Editing an antibody Fv against Pseudomonas TerB

The target, tellurium resistance protein TerB from Pseudomonas (possibly one domain of it): MVSETSELLVTLDKLILSLKCTGKTGPAEFFAKKSIELQAGGTADAALQGLSTCIAIAQYGDFTFSEERLLEAVVEAAIRGRN

The starting Fv: VH: EVQLVESGGGLVRPGRSLRLSCTVSGFTFSSSTISWVRQAPGKGLEWISFIRSKRLGGTKEYAASVKGRFTISRDDSKNIAYLQMNSLKTEDTAVYYCTRLGPVIVGGVVVTNKMVWGQGTTVTVSS VL: DIQMTQSPSSLSASVGDRVTITCRTSQDIGDDLAWYQQKPGKAPKLLIFDASYLETGVPSRFSGSGSGTVFTLTISSLQPEDFAAYYCQQDKTKTPTFGQGTRLEIK

The two are predicted to dock like this:
């Protein structure tokens, strides 16, 4: 269960850093909340579900090329981490 | 592990067409953005197109140098990406690589933007 | 598409030298610029993102500066492993164009 969680947390940290640096505070807050929930007992499964279906955040259009690639990795890791 | 194998290159006259294929083996094709990058003889890298993963809507982007002439597509059921190149010009002569960019973890550190490269396929456009 | 022009096109330097490579863009791209290193036969490696932030695992001798239309990659003390081609790439638009490249040769 948790080997994919470690990869996911590291990838999320990179995405959150980039979003903060490029001024995308709303999306950065969304992913930061998911990172906290992944590390907390009782909320990890809901966080994985939210991350596995979060494509609409990229639809707000200002993600850089690199941020889109990080998002793809986050979603894929979340899907693998579910159950 | 993701591997990319390009095919379909060759020698063609200006004004003709070629279709390149990129056969992907690996576990995440449907979640991956696939791009084409070319490198003309003795020149640098030129990004030319990408097609987003299905999860990001499967939408496409093109460099101005090829827009209107080249079409990128993907068939997720076969793990193949395509580049249809129409109205070829001599300046399209290059090695064409398909690529996948994705983060990897090395020693607990995320390394972003590690491209996975195919071997390339050579397109020569000559009279 | 945004045109990216690097200077110099090639450069020879000695181990220990300070090296500066410039990227000039045809439009204001804010801070949305990346620097890549490519060694022969290898995939490009990200060095700097968002103009000035060092990618994880990249040695601190690499730094980036600039904003808008002029950007600089600096290597403060050149090492033998830094022999490579260097590319800037703009990241502001969904058409992520590269500069033409700078070949760094170590004497």
């Amino acid at each position: 269960m948790v080997s994919e969680t470690s990869e996911l947390l590291v990838t999320l940290d990179k995405l959150i850093l980039s979003l903060k640096c490029t001024g995308k505070t709303g999306p950065a807050e969304f992913f930061a909340k998911k990172s906290i929930e992944l590390q907390a007992g009782g909320t990890a499964d809901a966080a994985l579900q939210g991350l596995s279906t979060c494509i609409a955040i990229a639809q707000y259009g200002d993600f850089t090329f690199s941020e889109e690639r990080l998002l793809e990795a986050v979603v894929e890791a979340a899907i693998r981490g579910r159950n | 592990e993701v591997q990319l194998v390009e095919s379909g290159g060759g020698l063609v006259r200006p004004g003709r067409s070629l279709r390149l294929s990129c056969t992907v083996s690996g576990f995440t094709f449907s979640s991956s953005t696939i791009s084409w990058v070319r490198q003309a003889p003795g020149k640098g890298l030129e990004w030319i197109s990408f097609i987003r993963s299905k999860r990001l809507g499967g939408t496409k982007e093109y460099a101005a140098s090829v827009k209107g002439r080249f079409t990128i597509s993907r068939d997720d059921s076969k793990n193949i990406a395509y580049l249809q190149m129409n109205s070829l010009k001599t300046e399209d002569t290059a090695v064409y690589y398909c690529t996948r960019l994705g983060p990897v973890i090395v020693g607990g550190v995320v390394v972003t933007n590690k491209m996975v490269w195919g071997q390339g396929t050579t397109v020569t456009v000559s009279s | 598409d945004i045109q990216m022009t690097q200077s110099p096109s090639s450069l020879s330097a000695s181990v220990g030298d300070r090296v500066t490579i410039t990227c000039r863009t045809s439009q204001d791209i804010g801070d949305d610029l990346a620097w890549y290193q490519q060694k022969p036969g290898k995939a490009p490696k990200l060095l700097i993102f968002d103009a000035s932030y060092l990618e994880t695992g990249v040695p601190s001798r690499f730094s980036g500066s600039g904003s808008g239309t002029v950007f600089t990659l600096t290597i403060s003390s050149l090492q033998p492993e830094d022999f490579a081609a260097y590319y800037c790439q703009q990241d502001k638009t969904k058409t992520p164009t590269f500069g033409q490249g700078t070949r760094l040769e170590i004497k």

The site is largely helical. The Fv sits on the target helix running from Phe65 to Ile79 and also reaches the loop just before it, Ile55, and an N-terminal helix bearing Glu7, Val10 and Lys14. Numbering is sequential along each chain, with no antibody scheme applied. Binder residues are marked VH or VL, and unmarked residues belong to the target. All structures and binding effects here are computed, not measured. The starting Fv serves as the first lead.

1. VH F50I changes a CDR-H2 phenylalanine that rests against Phe65. Carrying it, the binder is predicted to bind less well than the current lead, and the edit is dropped. No reliable pose emerges, so the new contacts are unknown. A β-branched isoleucine probably cannot replace the broad face of an aromatic ring.

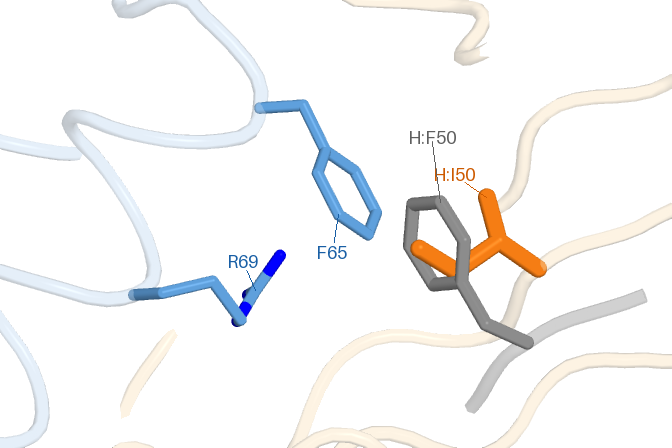
VH F50I beside Phe65 and Arg69, with the old side chain gray, the new one orange and target residues blue. Throughout, dashed lines are the polar contacts of just the one model drawn; only those that persist from model to model count as bonds in the text.

2. VH T28A trims a CDR-H1 threonine that only grazes Glu76. The predicted consequence is preserved binding, and the lead stands. The alanine makes no lasting contact, suggesting that this peripheral side chain contributes little. Across the interface, VL Lys94 loses its bonds to Glu68 and the Phe63 backbone, with no evident net cost.

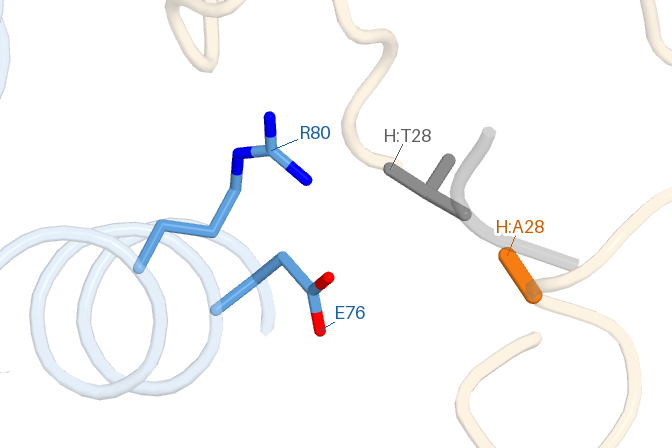
VH T28A near Glu76 and Arg80.

3. VH R55L replaces a CDR-H2 arginine lying against Ile79. This variant looks like an improvement in predicted binding and becomes the current lead. The leucine packs against Val75 instead. Both target residues are aliphatic, so a greasy side chain plausibly suits the patch better than a charged one that is costly to take out of water.

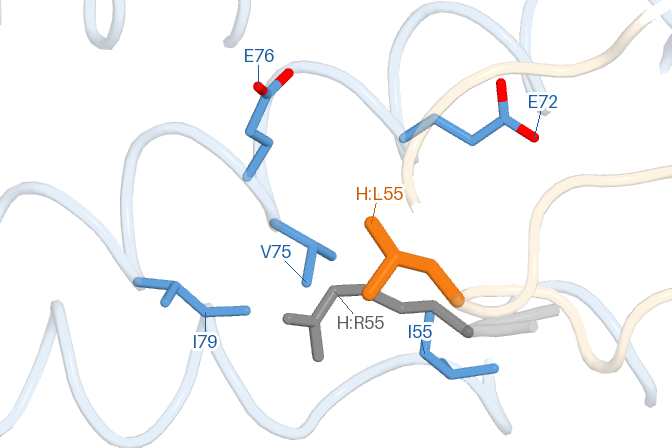
VH R55L with Ile55, Glu72, Val75, Glu76 and Ile79.

4. VH P103T alters the CDR-H3 proline that sits on Arg69, Leu70 and Ala73. Put simply, the binder is expected to stick just as before, and the proline stays. Threonine touches the same residues, so a compact side chain seems to be enough here, without the proline ring.

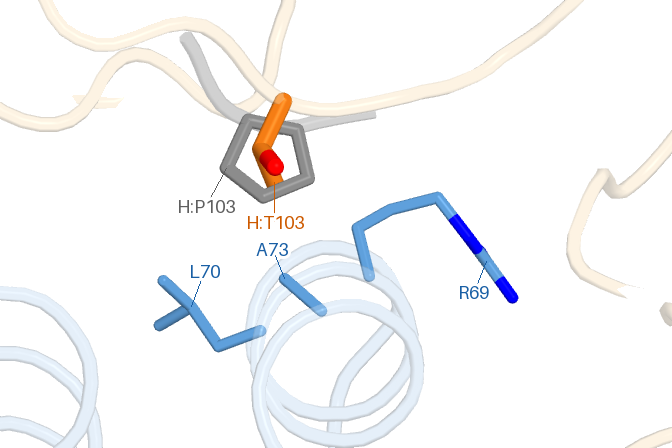
VH P103T against Arg69, Leu70 and Ala73.

5. VH S53Q lengthens a CDR-H2 serine that nestles against Glu72, hydrogen bonding through both side chain and backbone. With glutamine, modelled binding is impaired relative to the current lead, so the edit is discarded. A hydrogen bond to Glu72 survives, but the backbone bond and close packing go. VH Leu55 also loses Val75, and VH Leu56 loses Glu68. The longer side chain likely holds the loop away from the helix.

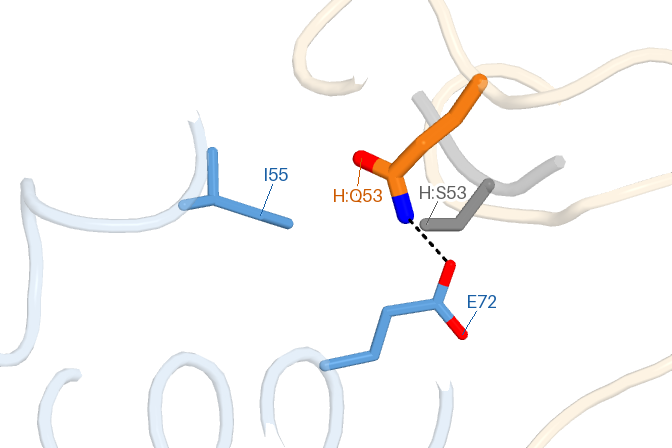
VH S53Q near Ile55 and Glu72.

6. VH L56N puts an amide in place of the leucine that packs against Ile55, Glu68 and Glu72. The computed result is weakened binding, and the leucine is retained. The variant cannot be placed on the target with confidence. Presumably Ile55 and the aliphatic stems of the glutamates form a nonpolar seat that asparagine fills poorly.

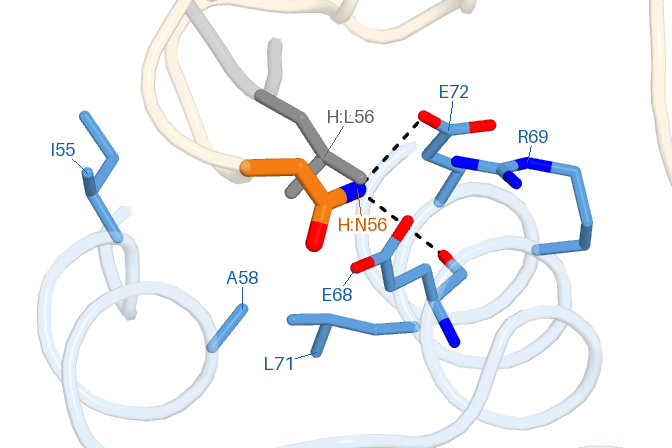
VH L56N among Ile55, Ala58, Glu68, Arg69, Leu71 and Glu72.

7. VH S31N + VH S53H enlarges two serines, the first packed and hydrogen bonded to Glu76, the second to Glu72. In the prediction this looks like a step backward, and neither edit is kept. There is no trustworthy pose to inspect. Crowding at VH 53 would agree with the glutamine result, but the two edits cannot be separated.

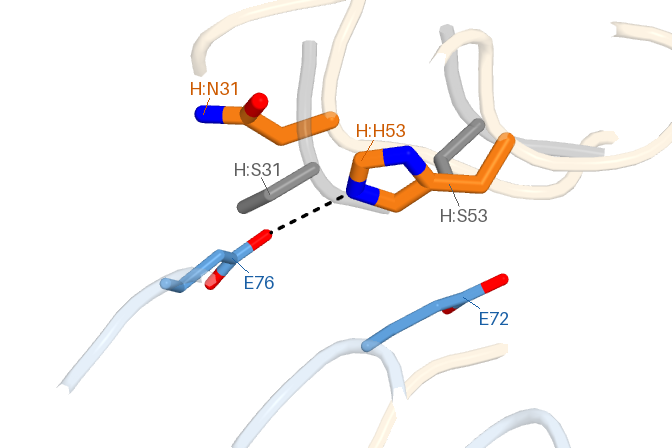
VH S31N + VH S53H with Glu72 and Glu76.

8. VH L56F + VH G102A changes the leucine on Ile55, Glu68 and Glu72, along with a CDR-H3 glycine that brushes Arg69. The pair is predicted to leave the binder holding on about as tightly, and the lead is unchanged. Phenylalanine keeps the leucine's partners and adds Ala58 and Leu71, while the alanine finds no stable contact. The seat appears to accept a larger hydrophobe, although one edit could be masking the other.

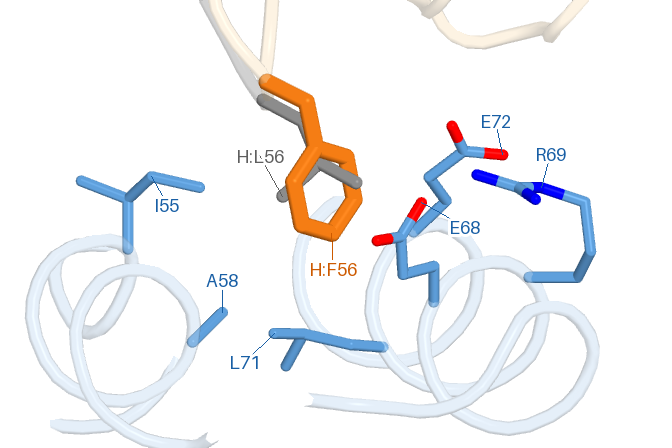
VH L56F among Ile55, Ala58, Glu68, Arg69, Leu71 and Glu72.

9. VH R52K swaps an arginine that packs on and forms a salt bridge with Glu68, close to the like charge of Arg69. Carrying lysine, the binder is essentially unchanged in predicted binding, so arginine remains. The salt bridge persists, while both the packing and the close approach to Arg69 disappear. Contacts also shuffle elsewhere, with VH Arg100 pairing with Glu76 and VH Val110 leaving Val10 and Lys14. Either cation seems able to serve Glu68.

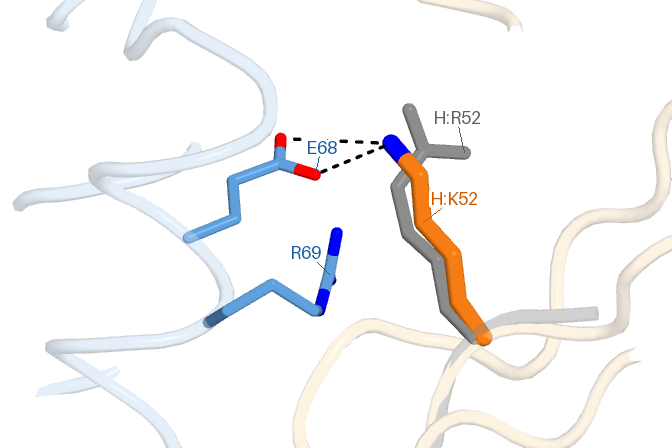
VH R52K beside Glu68 and Arg69.

10. VH L55F enlarges the newly installed leucine on Val75. The modelled effect is binding at about the same level, and leucine is carried on. The ring spans Val75, Glu76 and Ile79, while neighbouring VH Leu56 trades Ile55 for Leu71. Nonpolar character seems to matter more here than extra surface.

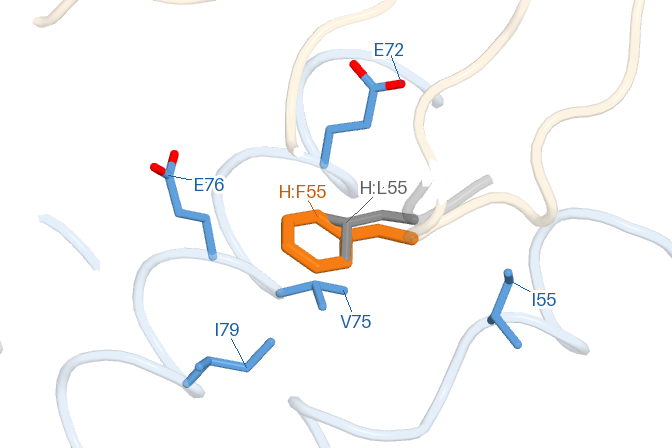
VH L55F with Ile55, Glu72, Val75, Glu76 and Ile79.

11. VL D50Y replaces a CDR-L2 aspartate that forms a salt bridge with Lys14. Honestly, the prediction looks like a wash, and the aspartate stays. Tyrosine makes no consistent target contact, and VL Asp91 loses a backbone hydrogen bond to Ser66. The salt bridge may be worth little because water competes for both charges.

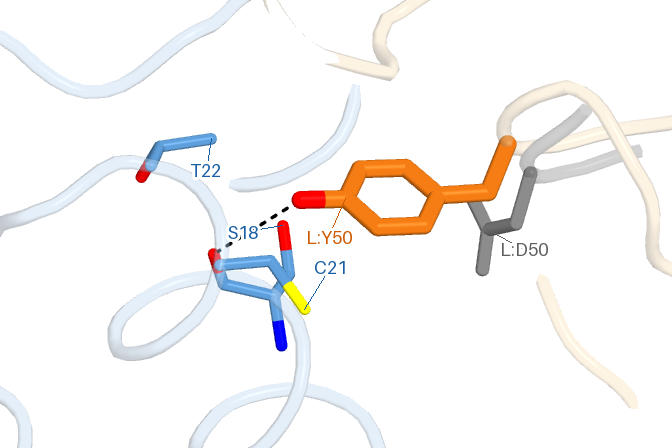
VL D50Y near Ser18, Cys21 and Thr22, with the old binder laid onto the new pose.

12. VH G108K adds a long, charged side chain to a CDR-H3 glycine that skims Val10. The binder is expected to stick much as it did, so the edit is not taken up. Lysine also just skims Val10 and probably points mostly into solvent.

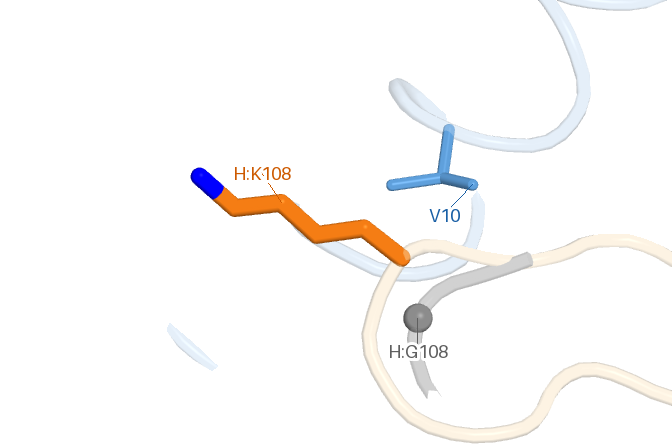
VH G108K near Val10.

13. VH F50Y adds a hydroxyl to the ring lying on Phe65. Predicted binding matches that of the current lead, which keeps its phenylalanine. Tyrosine still packs against Phe65. Set beside the isoleucine variant, this suggests that the aromatic ring is what counts.

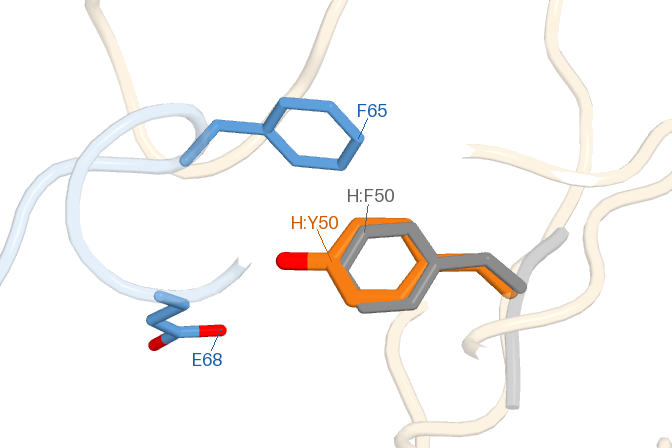
VH F50Y beside Phe65 and Glu68.

14. VL K92Y changes a CDR-L3 lysine in glancing contact with Thr22, Thr64 and Phe65. The predicted consequence is strengthened binding, and this variant becomes the current lead. Tyrosine packs against Thr64, and its backbone hydrogen bonds to that of Phe65. VH Thr112 also picks up Lys14. The ring probably settles onto the threonine better than a flexible lysine can, drawing the main chains together.

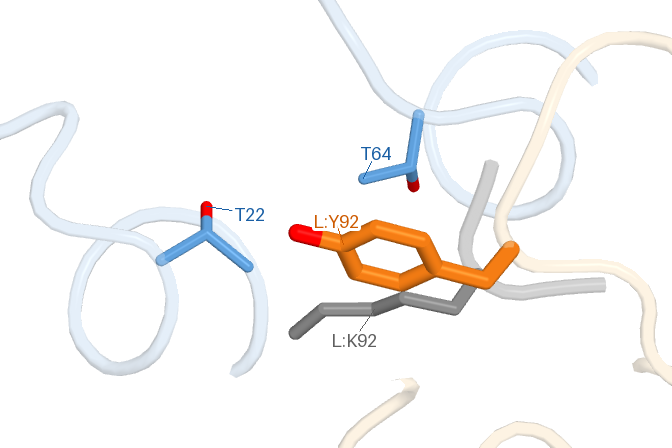
VL K92Y near Thr22 and Thr64.

15. VH I105V + VL D91N shortens a CDR-H3 isoleucine on Glu7 and neutralizes a CDR-L3 aspartate that packs on Phe65 and bonds backbone to backbone with Ser66. This looks like a gain in computed binding, and both edits enter the lead. Valine touches Val10 as well as Glu7, while asparagine keeps the old contacts and adds another hydrogen bond to Ser66. Elsewhere, VH Thr28 bonds to Glu76, and VH Thr112 lets go of Lys14 and Leu70. A neutral amide may be easier to bury beside Phe65, but neither edit is tested alone.

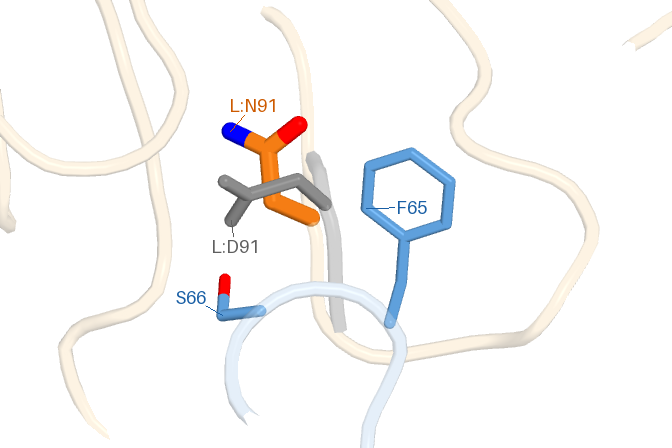
VL D91N beside Phe65 and Ser66.

16. VH S31W puts a bulky indole in place of the serine packed against Glu76. The binder is predicted to stick far less tightly, and the edit is rejected. Tryptophan reaches both Glu76 and Ile79, but VH Ser53 loses its backbone bond to Glu72 and VL Lys94 no longer packs on Glu68. The bulk may disturb how the Fv sits along the helix, though these modest changes do not fully explain so large a drop.

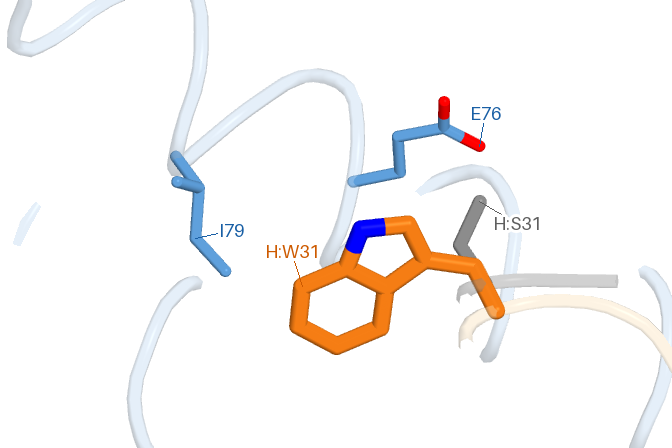
VH S31W with Glu76 and Ile79.

The best design overall is variant 15, which combines VH R55L + VH I105V + VL D91N + VL K92Y. Its modelled interface is confident, and its predicted binding is far better than that of the starting Fv.

The final sequence: VH: EVQLVESGGGLVRPGRSLRLSCTVSGFTFSSSTISWVRQAPGKGLEWISFIRSKLLGGTKEYAASVKGRFTISRDDSKNIAYLQMNSLKTEDTAVYYCTRLGPVVVGGVVVTNKMVWGQGTTVTVSS VL: DIQMTQSPSSLSASVGDRVTITCRTSQDIGDDLAWYQQKPGKAPKLLIFDASYLETGVPSRFSGSGSGTVFTLTISSLQPEDFAAYYCQQNYTKTPTFGQGTRLEIK

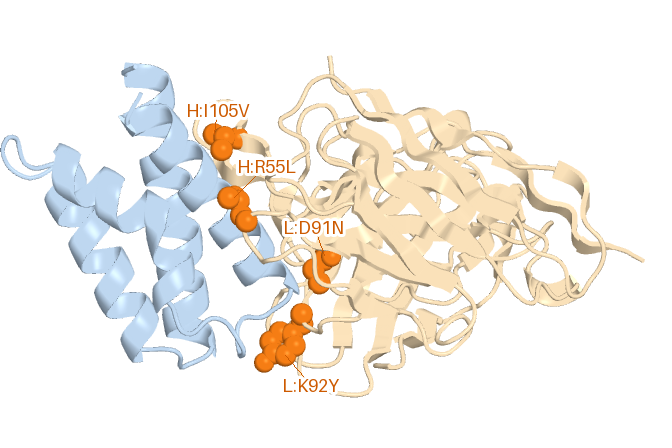
The final complex, with the target pale blue, the binder pale orange and side chains that differ from the start as orange spheres.

The predictions favor a binder built around Phe65 and the Glu68, Arg69 and Glu72 face of the same helix. Phe65 wants an aromatic ring at VH 50, supported by VH Leu101 and VL Pro96. Glu68 pairs with either arginine or lysine at VH 52, and Glu72 is best met by a small hydrogen bonder, serine, at VH 53, with VH Thr33 bonding to both it and Arg69. Hydrophobic side chains at VH 55 and VH 56 cover Val75 and Ile55, and leucine suffices at both. On the light chain, the models favor tyrosine at VL 92 against Thr64 and, as part of a pair with VH Val105, asparagine at VL 91 beside Ser66.

The edits tried at VH 28, VH 103, VH 108 and VL 50 make little predicted difference. The things to avoid are losing the ring at VH 50, a charge at VH 55, a small polar residue at VH 56, and added bulk at VH 31 or VH 53, even when the larger side chain touches more of the target.